Student: The target is a cytoplasmic protein, with this sequence: MHVISRAPFDAATNQFPNQAVALADLYRVIKREMYATPEDMKKRFPSLDRMKYREKWWVIDIGGGHLRVMFFADFERGKIFIKHITSHAEYDRLTEYYRRNKE

The starting antibody Fv is: VH: QVQLVQSGAEVKETGESLNISCKVSGNTSDNNWISWVRQMPGNGLEWMGRIDPDNSDTNYRPSFQGHVTISADKSTSTAYLQWRSLKASDTAMYYCARNKGVDRSSSSVFNILAIWGQGTMVTVSS VL: EIVMTQSPLTLPVTPGAPASISCRSSQSVLYQDLLNVLDWYLQKPGQSPQLLIYLSKIKFSGVPDRFSGSGSGTDFTLKISRVEAEDVGVYYCMQSGGNADFGQGTRLEIK

Predicted starting complex, target first:
């Protein structure tokens, strides 16, 4: 998949250095592999789930569940844009924000 | 608070055996890789190798493989650096260091040496 | 084995002035196209080494804000924004992926 920006990974490595390997492994995998459908991506990432309040947004768990990765994906064009890389607690707050602020 | 306490200074002759130790004290709930680092008089630091105390997996710098043995005793939380036959060129300060307490995948991939022992001076006279 | 080359080998600095130490690796230290596995250590006179910076730019706990790390691939820099007397010692870079390889050291001196 074409990862639009590395910047979210760089920021997450600084914020969550204990998860540096998990972040690097995720970055490498999504950058080198192509997923034609969400089902194909879910085979690679069983935690893949649709984000309720934003169209074409998805979430996966990495680092043994320590991190939530929220991203936009265009599977037809093979593009991924990382929106947030957060703790479990911050993910709950962001989900509530998007529930109240639908677009 | 995790600390690394090393055994005392050694004065030896060429051909003698030696075993120096590095004891991990304090909170021992999480084991991590222990590295050995050599510093010859007036010189810089040299990484020698490491051990995972949980399963005794070891990695050596190739130049040290066969010259020293790195071992650990999990029951005493102690790592060892051993010579079967010392050479005069083994005269150096020896440090043990423990990897940064992060997730286990980071500790096995990176040698980030966060906690250091006080050093053990080894002097080998010919 | 990765050869780590530091410059300068000796760095005399006026107190309060900035300092910059270069470290170059013989091959890339980049892990998974993201992480530069390059760390910085300080050995103060008569002391054990201490970790300053890891993964090229992350300050270890308790390290003063005047220390910063930067660079990528094969070229890395440690910067001290305002040198203090307590910063005297030998600075080592180290590639810490797989095996570890130290640089030869840079001795920081107050002039």
């Amino acid at each position: 998949m074409h990862v639009i920006s590395r910047a979210p990974f760089d920021a997450a490595t600084n914020q969550f250095p204990n998860q540096a390997v998990a972040l690097a492994d995720l970055y490498r995998v999504i950058k080198r592999e192509m997923y034609a459908t969400p089902e194909d991506m879910k085979k690679r990432f069983p935690s893949l789930d649709r984000m309720k309040y934003r169209e074409k947004w998805w979430v996966i768990d990495i680092g043994g569940g320590h991190l939530r990765v929220m991203f936009f994906a265009d599977f037809e064009r093979g593009k991924i844009f990382i929106k947030h890389i957060t703790s479990h607690a911050e993910y709950d707050r962001l989900t509530e924000y998007y529930r109240r602020n639908k677009e | 608070q995790v600390q690394l306490v090393q055994s005392g200074a050694e004065v030896k002759e060429t051909g003698e055996s030696l075993n120096i130790s590095c004891k991990v004290s304090g909170n021992t709930s999480d084991n991590n890789w222990i590295s050995w680092v050599r510093q010859m008089p007036g010189n810089g630091l040299e990484w020698m190798g490491r051990i995972d105390p949980d399963n005794s997996d070891t990695n050596y710098r190739p130049s040290f493989q066969g010259h020293v043995t790195i071992s650990a005793d999990k029951s005493t939380s102690t790592a060892y650096l051993q010579w079967r036959s010392l050479k005069a060129s083994d005269t150096a300060m020896y440090y043990c260091a423990r990897n940064k307490g992060v997730d286990r995948s980071s500790s096995s991939v990176f040698n980030i040496l966060a906690i250091w022992g006080q050093g053990t001076m080894v002097t080998v006279s010919s | 084995e990765i050869v780590m080359t530091q410059s300068p080998l000796t760095l005399p600095v006026t107190p309060g002035a900035p300092a910059s130490i270069s470290c170059r690796s013989s091959q890339s230290v980049l892990y998974q196209d993201l992480l530069n596995v390059l760390d910085w250590y300080l050995q103060k006179p008569g002391q054990s080494p201490q970790l300053l910076i890891y993964l090229s730019k992350i300050k270890f706990s308790g390290v003063p804000d005047r220390f910063s790390g930067s660079g990528s691939g094969t070229d890395f820099t440690l910067k001290i924004s305002r040198v203090e007397a307590e910063d005297v010692g030998v600075y080592y870079c180290m590639q810490s992926g797989g095996n570890a390889d130290f640089g030869q050291g840079t001795r920081l001196e107050i002039k």

Tutor: All structures and binding outcomes here are computed predictions, not laboratory measurements.

Student: Numbering each chain sequentially, with H: for heavy, L: for light and no prefix for the target, does L:D33K do anything to binding at all?

Tutor: Yes, it is predicted to weaken it greatly. L:D33, in CDR-L1, rests against Y27; with lysine there, no reliable complex emerges. The target's R28, K31 and R32 lie nearby, so charge repulsion is a likely cause.

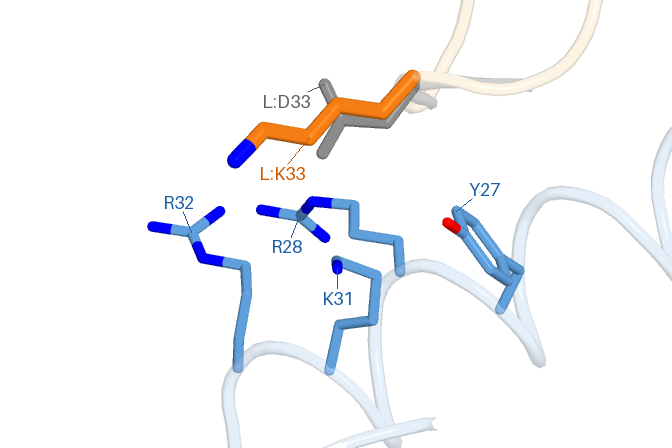
L:D33K near Y27, R28, K31 and R32, with the old side chain gray, the new one orange and target residues blue. Only one of the repeated predictions is pictured each time, with dashes for its possible hydrogen bonds; the text counts only contacts that most of the models share.

Student: True or false: H:D103S with L:L34D changes binding very little.

Tutor: False; predicted binding deteriorates sharply. H:D103, in CDR-H3, only grazes N18 and Q19, whereas L:L34 nestles among R6, F9, A24 and Y27. The candidate has no dependable placement. Putting a charge in that largely nonpolar patch is the likelier culprit, though the substitutions aren't separated.

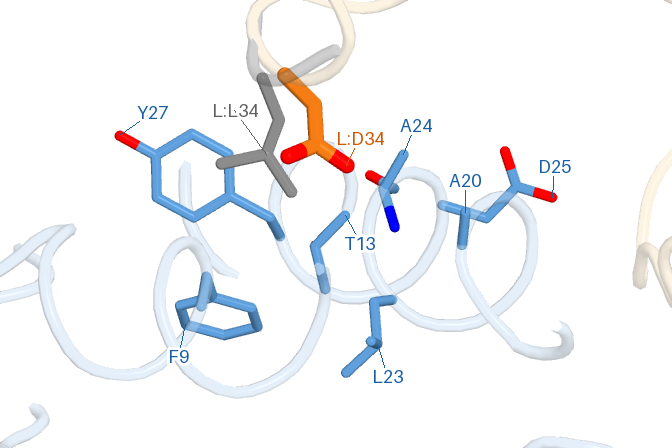
L:L34D among F9, L23, A24 and Y27.

Student: Would the candidate with L:Q32F and L:D33W bind less well?

Tutor: Yes, far less well, the prediction says. L:Q32 lies against A24 and R28 and hydrogen-bonds to D25 and R28, while L:D33 meets Y27. The aromatic pair yields no convincing complex, perhaps because it adds bulk and phenylalanine cannot supply those bonds.

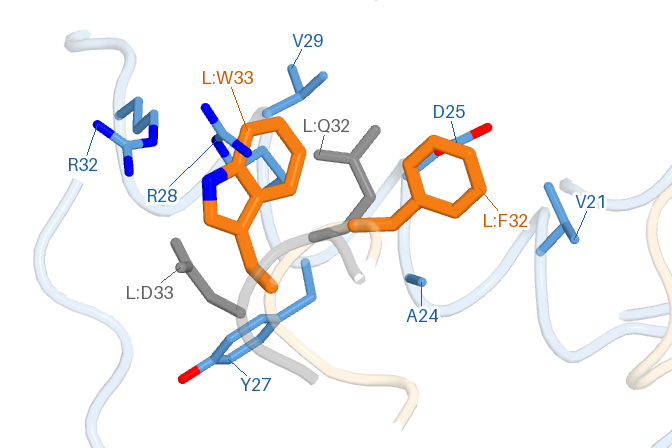
L:Q32F and L:D33W beside A24, D25, Y27 and R28.

Student: Pick the word for binding with H:S105R and H:F110Y: stronger or weaker?

Tutor: Weaker, by a wide predicted margin. In CDR-H3, H:F110 presses on V21 and H:S105 skims it. A large cation or an extra hydroxyl may suit that nonpolar residue poorly, but the new arrangement is too uncertain to assign blame.

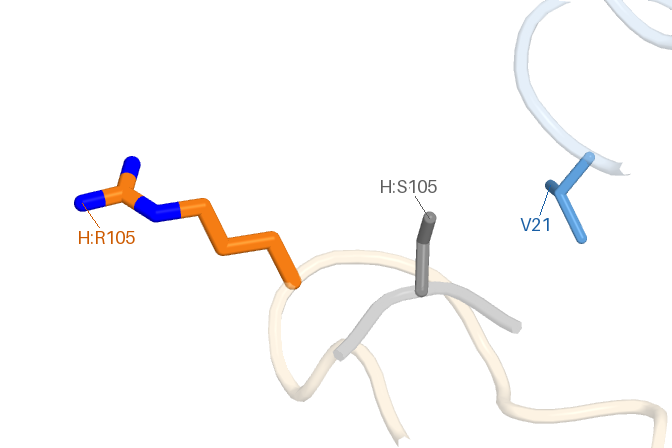
H:S105R near V21.

Student: Is the L:Q32N version a better binder than the start?

Tutor: Yes, it is predicted to be better, and it becomes the working design. Asparagine keeps glutamine's packing on A24 and R28 and its hydrogen bonds to D25 and R28. The contacts therefore don't explain the gain; possibly the shorter amide gives up less freedom on binding.

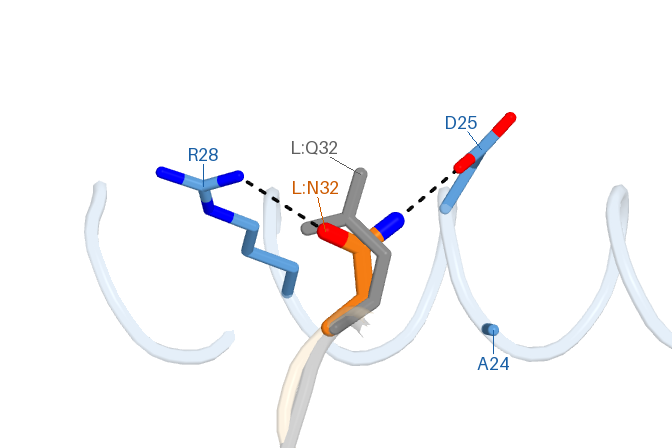
L:Q32N with A24, D25 and R28.

Student: Verdict on H:R104D?

Tutor: Neutral in the prediction, so it isn't kept. This CDR-H3 arginine has no lasting contact, and aspartate only brushes N18, Q19, G63, G64 and H66. V21 gains a backbone hydrogen bond from H:V102 and packing from H:D103, but H:V102 leaves N18 and H:S106 leaves V21. Those shifts may cancel.

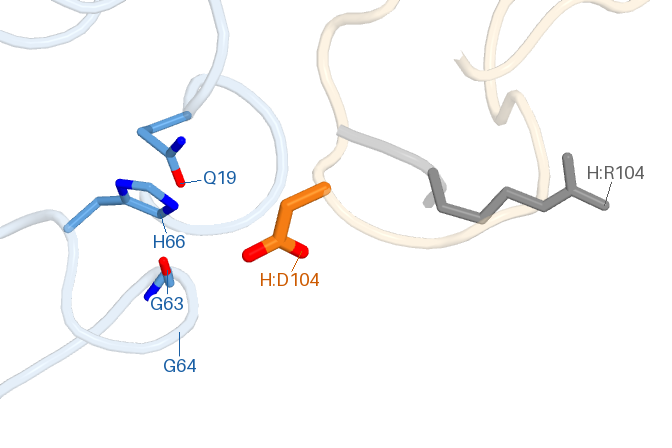
H:R104D near Q19, G63, G64 and H66.

Student: Does L:Y31A with L:K57G do anything to binding?

Tutor: Yes, it severely weakens modelled binding. L:Y31 sits on A24 and hydrogen-bonds to D25, while L:K57, in CDR-L2, hardly reaches D10 and N14. With both trimmed, no clear binding mode remains. The tyrosine seems the greater loss, although glycine could also loosen its loop.

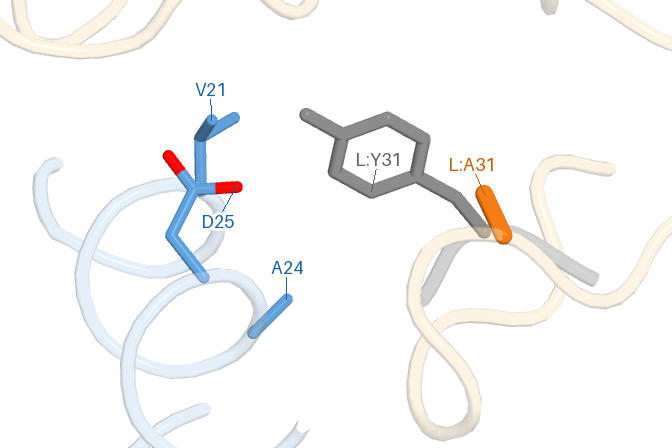
L:Y31A facing V21, A24 and D25.

Student: True or false: compared with the working design, L:Y31K changes binding very little.

Tutor: False; computed binding falls steeply, and the Fv finds no settled position. This isolates the tyrosine. Lysine could in principle pair with D25, but apparently that cannot replace a ring covering A24 and a hydroxyl within reach of D25.

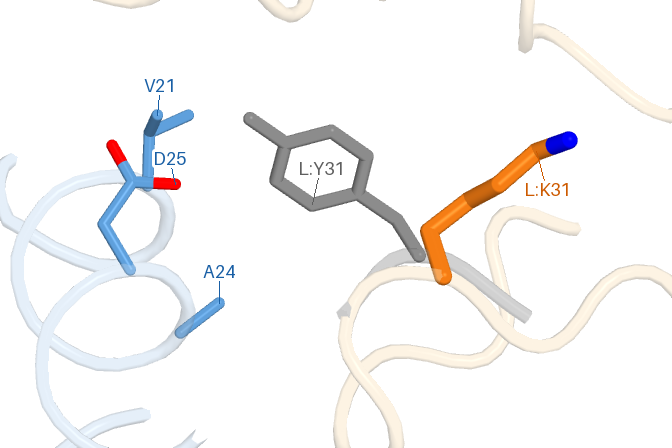
L:Y31K facing V21, A24 and D25.

Student: Would H:G101N with H:D103S bind less well than the working design?

Tutor: No, it is expected to bind better, and both are carried forward. H:N101 lightly touches P17 as well as N18, which the glycine grazed. H:S103 packs against V21, where aspartate only skirted N18 and Q19, and H:V102 gains a backbone-to-backbone hydrogen bond with V21. Lost are the N18 contacts of H:K100 and H:V102, and a salt bridge from L:D33 to K31. A small, uncharged serine may let the loop settle onto V21, but neither substitution earns sole credit.

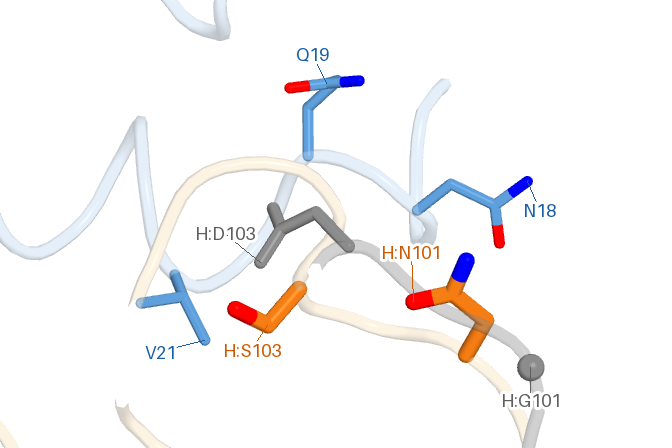
H:G101N and H:D103S beside N18, Q19 and V21.

Student: Stronger or weaker with H:S106T?

Tutor: Neither; predicted binding is about equal, so serine stays. It leans on V21, whereas threonine makes no stable contact, and the L:D33 bridge to K31 returns. Either these changes offset each other or this CDR-H3 contact matters little.

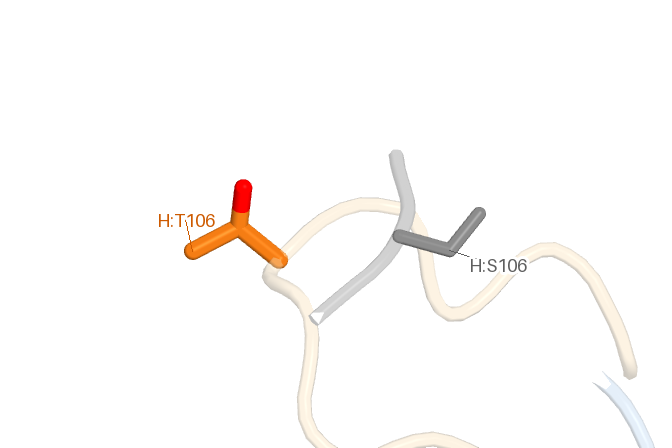
H:S106T, with no target residue close enough to draw.

Student: Does L:Y31V with L:N32F make a better binder than the working design?

Tutor: No, a much poorer one in the prediction. Valine loses the tyrosine's hold on V21, A24 and D25. Phenylalanine covers V21, A24 and R28 but lacks asparagine's hydrogen bonds to D25 and R28. Nonpolar contact seemingly cannot compensate for stripping D25 of both partners.

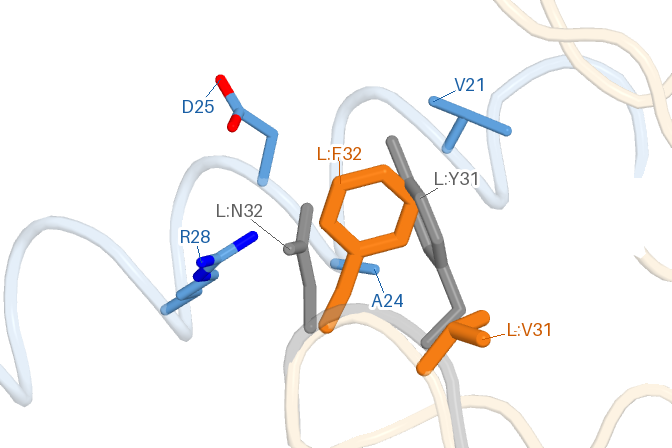
L:Y31V and L:N32F with V21, A24, D25 and R28.

Student: Verdict on H:S105Q?

Tutor: Neutral, as modelled, and not adopted. Serine just skims G63 and G64, and glutamine finds no steady partner, so this side chain probably contributes little.

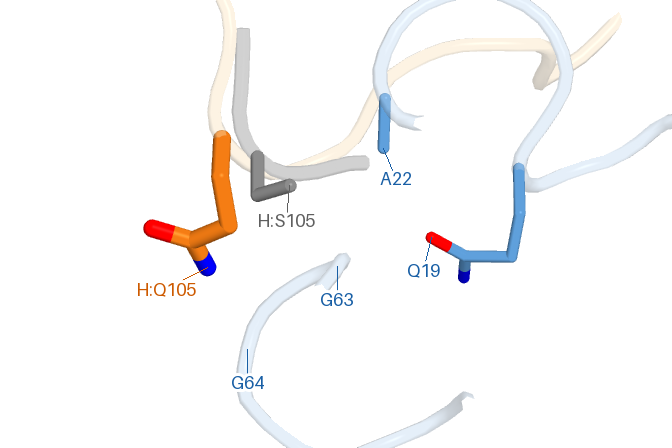
H:S105Q near Q19, A22, G63 and G64.

Student: Do H:S103V and L:N32H together affect binding at all?

Tutor: Yes, they are predicted to weaken it. H:V103 trades serine's packing on V21 for a backbone hydrogen bond with N18, and H:V102 loses its bond to V21. Histidine keeps asparagine's contacts and also packs against D25. Nearby, L:D33 switches its salt bridge from R32 to K31, and L:L34 rests on R6 instead of hydrogen-bonding to it. The larger residues may nudge both loops out of place, but their effects can't be separated.

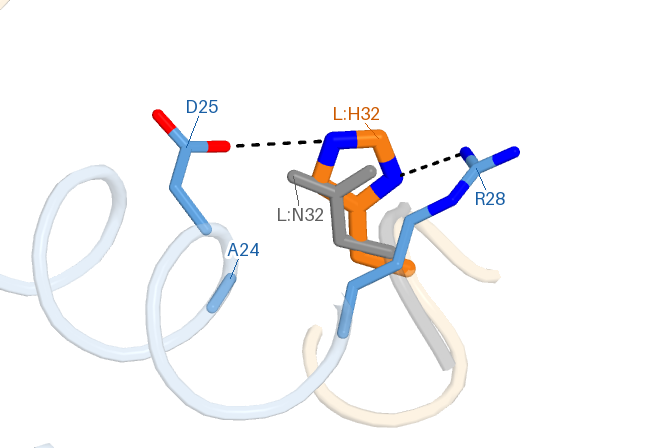
L:N32H with A24, D25 and R28.

Student: True or false: H:S103I with L:L34S makes little difference.

Tutor: False; expected binding deteriorates badly, leaving no trustworthy complex. Serine is probably too small and polar to replace L:L34 against F9, A24 and Y27, which would fit the L:L34D candidate too. Isoleucine might also crowd the spot where H:S103 meets V21.

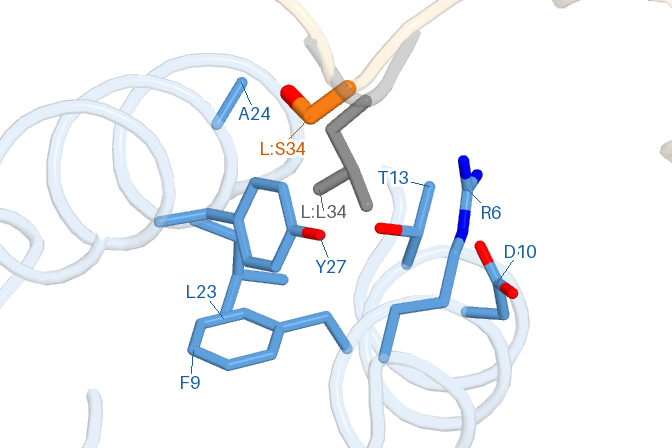
L:L34S among R6, F9, A24 and Y27.

Student: Would H:K100R with H:R104D bind less well than the working design?

Tutor: No, it is predicted to bind better, and both are kept. H:R100 hydrogen-bonds to N18, which lysine scarcely reached, and H:D104 settles against G63, where arginine only brushed N18 and Q19. L:D33 regains K31, while L:N32 loses its hydrogen bond to R28. H:R104D alone was neutral, hinting that the longer reach of H:R100 matters, but that comparison involved a different CDR-H3 sequence.

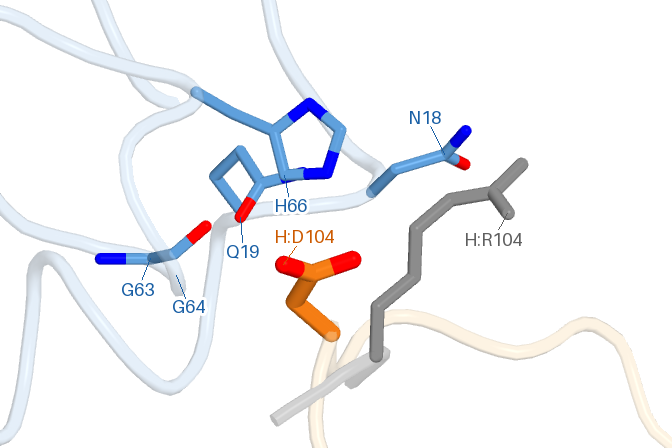
H:R104D near N18, Q19, G63, G64 and H66.

Student: Verdict on H:D104S with L:K57S?

Tutor: Neutral by prediction, so the working design stands. H:S104 meets G63 as aspartate does, while L:S57 gives up lysine's salt bridge with D10 and holds nothing steadily. Neither charge appears essential.

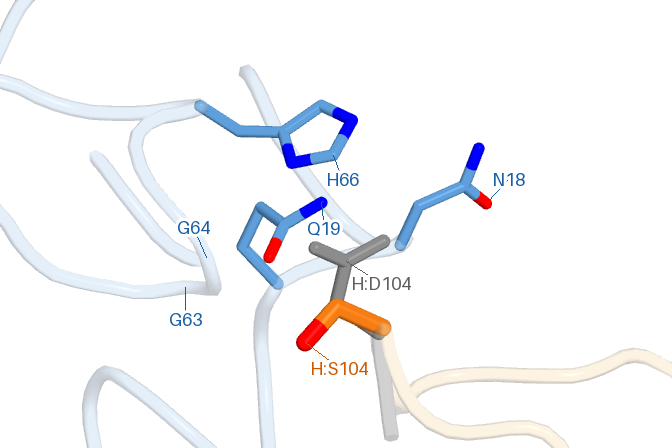
H:D104S near N18, Q19, G63, G64 and H66.

Student: Which design comes out best overall?

Tutor: The one carrying L:Q32N, H:K100R, H:G101N, H:D103S and H:R104D. It is predicted to bind far better than the start, with a confidently modelled interface. Its sequence is: VH: QVQLVQSGAEVKETGESLNISCKVSGNTSDNNWISWVRQMPGNGLEWMGRIDPDNSDTNYRPSFQGHVTISADKSTSTAYLQWRSLKASDTAMYYCARNRNVSDSSSSVFNILAIWGQGTMVTVSS VL: EIVMTQSPLTLPVTPGAPASISCRSSQSVLYNDLLNVLDWYLQKPGQSPQLLIYLSKIKFSGVPDRFSGSGSGTDFTLKISRVEAEDVGVYYCMQSGGNADFGQGTRLEIK

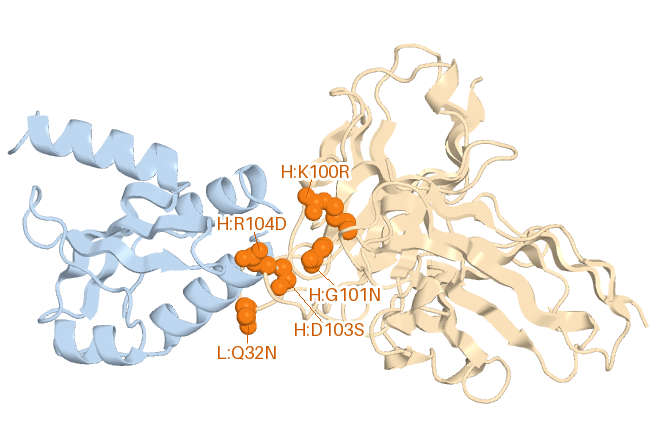
The final complex, with the target pale blue, the binder pale orange and side chains that differ from the start as orange spheres.

Student: So what does this target want from a binder?

Tutor: The predictions favor a CDR-L1 closely fitted to the target's helices: tyrosine at L:31 to cover V21 and A24 and bond to D25, a short amide at L:32 for D25, an acid at L:33 near K31, and leucine at L:34 against F9, L23, A24 and Y27. L:L35, L:Y54 and L:I58 add packing, though no candidate varies them.

In CDR-H3, they favor arginine at H:100 reaching N18, asparagine at H:101 together with a small serine at H:103, and phenylalanine at H:110 on V21. In that combination, the backbone of H:V102 bonds to A20 and V21, and that of H:S103 to N18. H:104, H:106 and L:57 look more tolerant, and H:105 accepts glutamine.

They disfavor replacing L:Y31, a positive charge at L:33 and polar residues at L:34. That last lesson comes only from paired substitutions, as do the cautions against rings at L:32, branched nonpolar residues at H:103, and H:S105R with H:F110Y.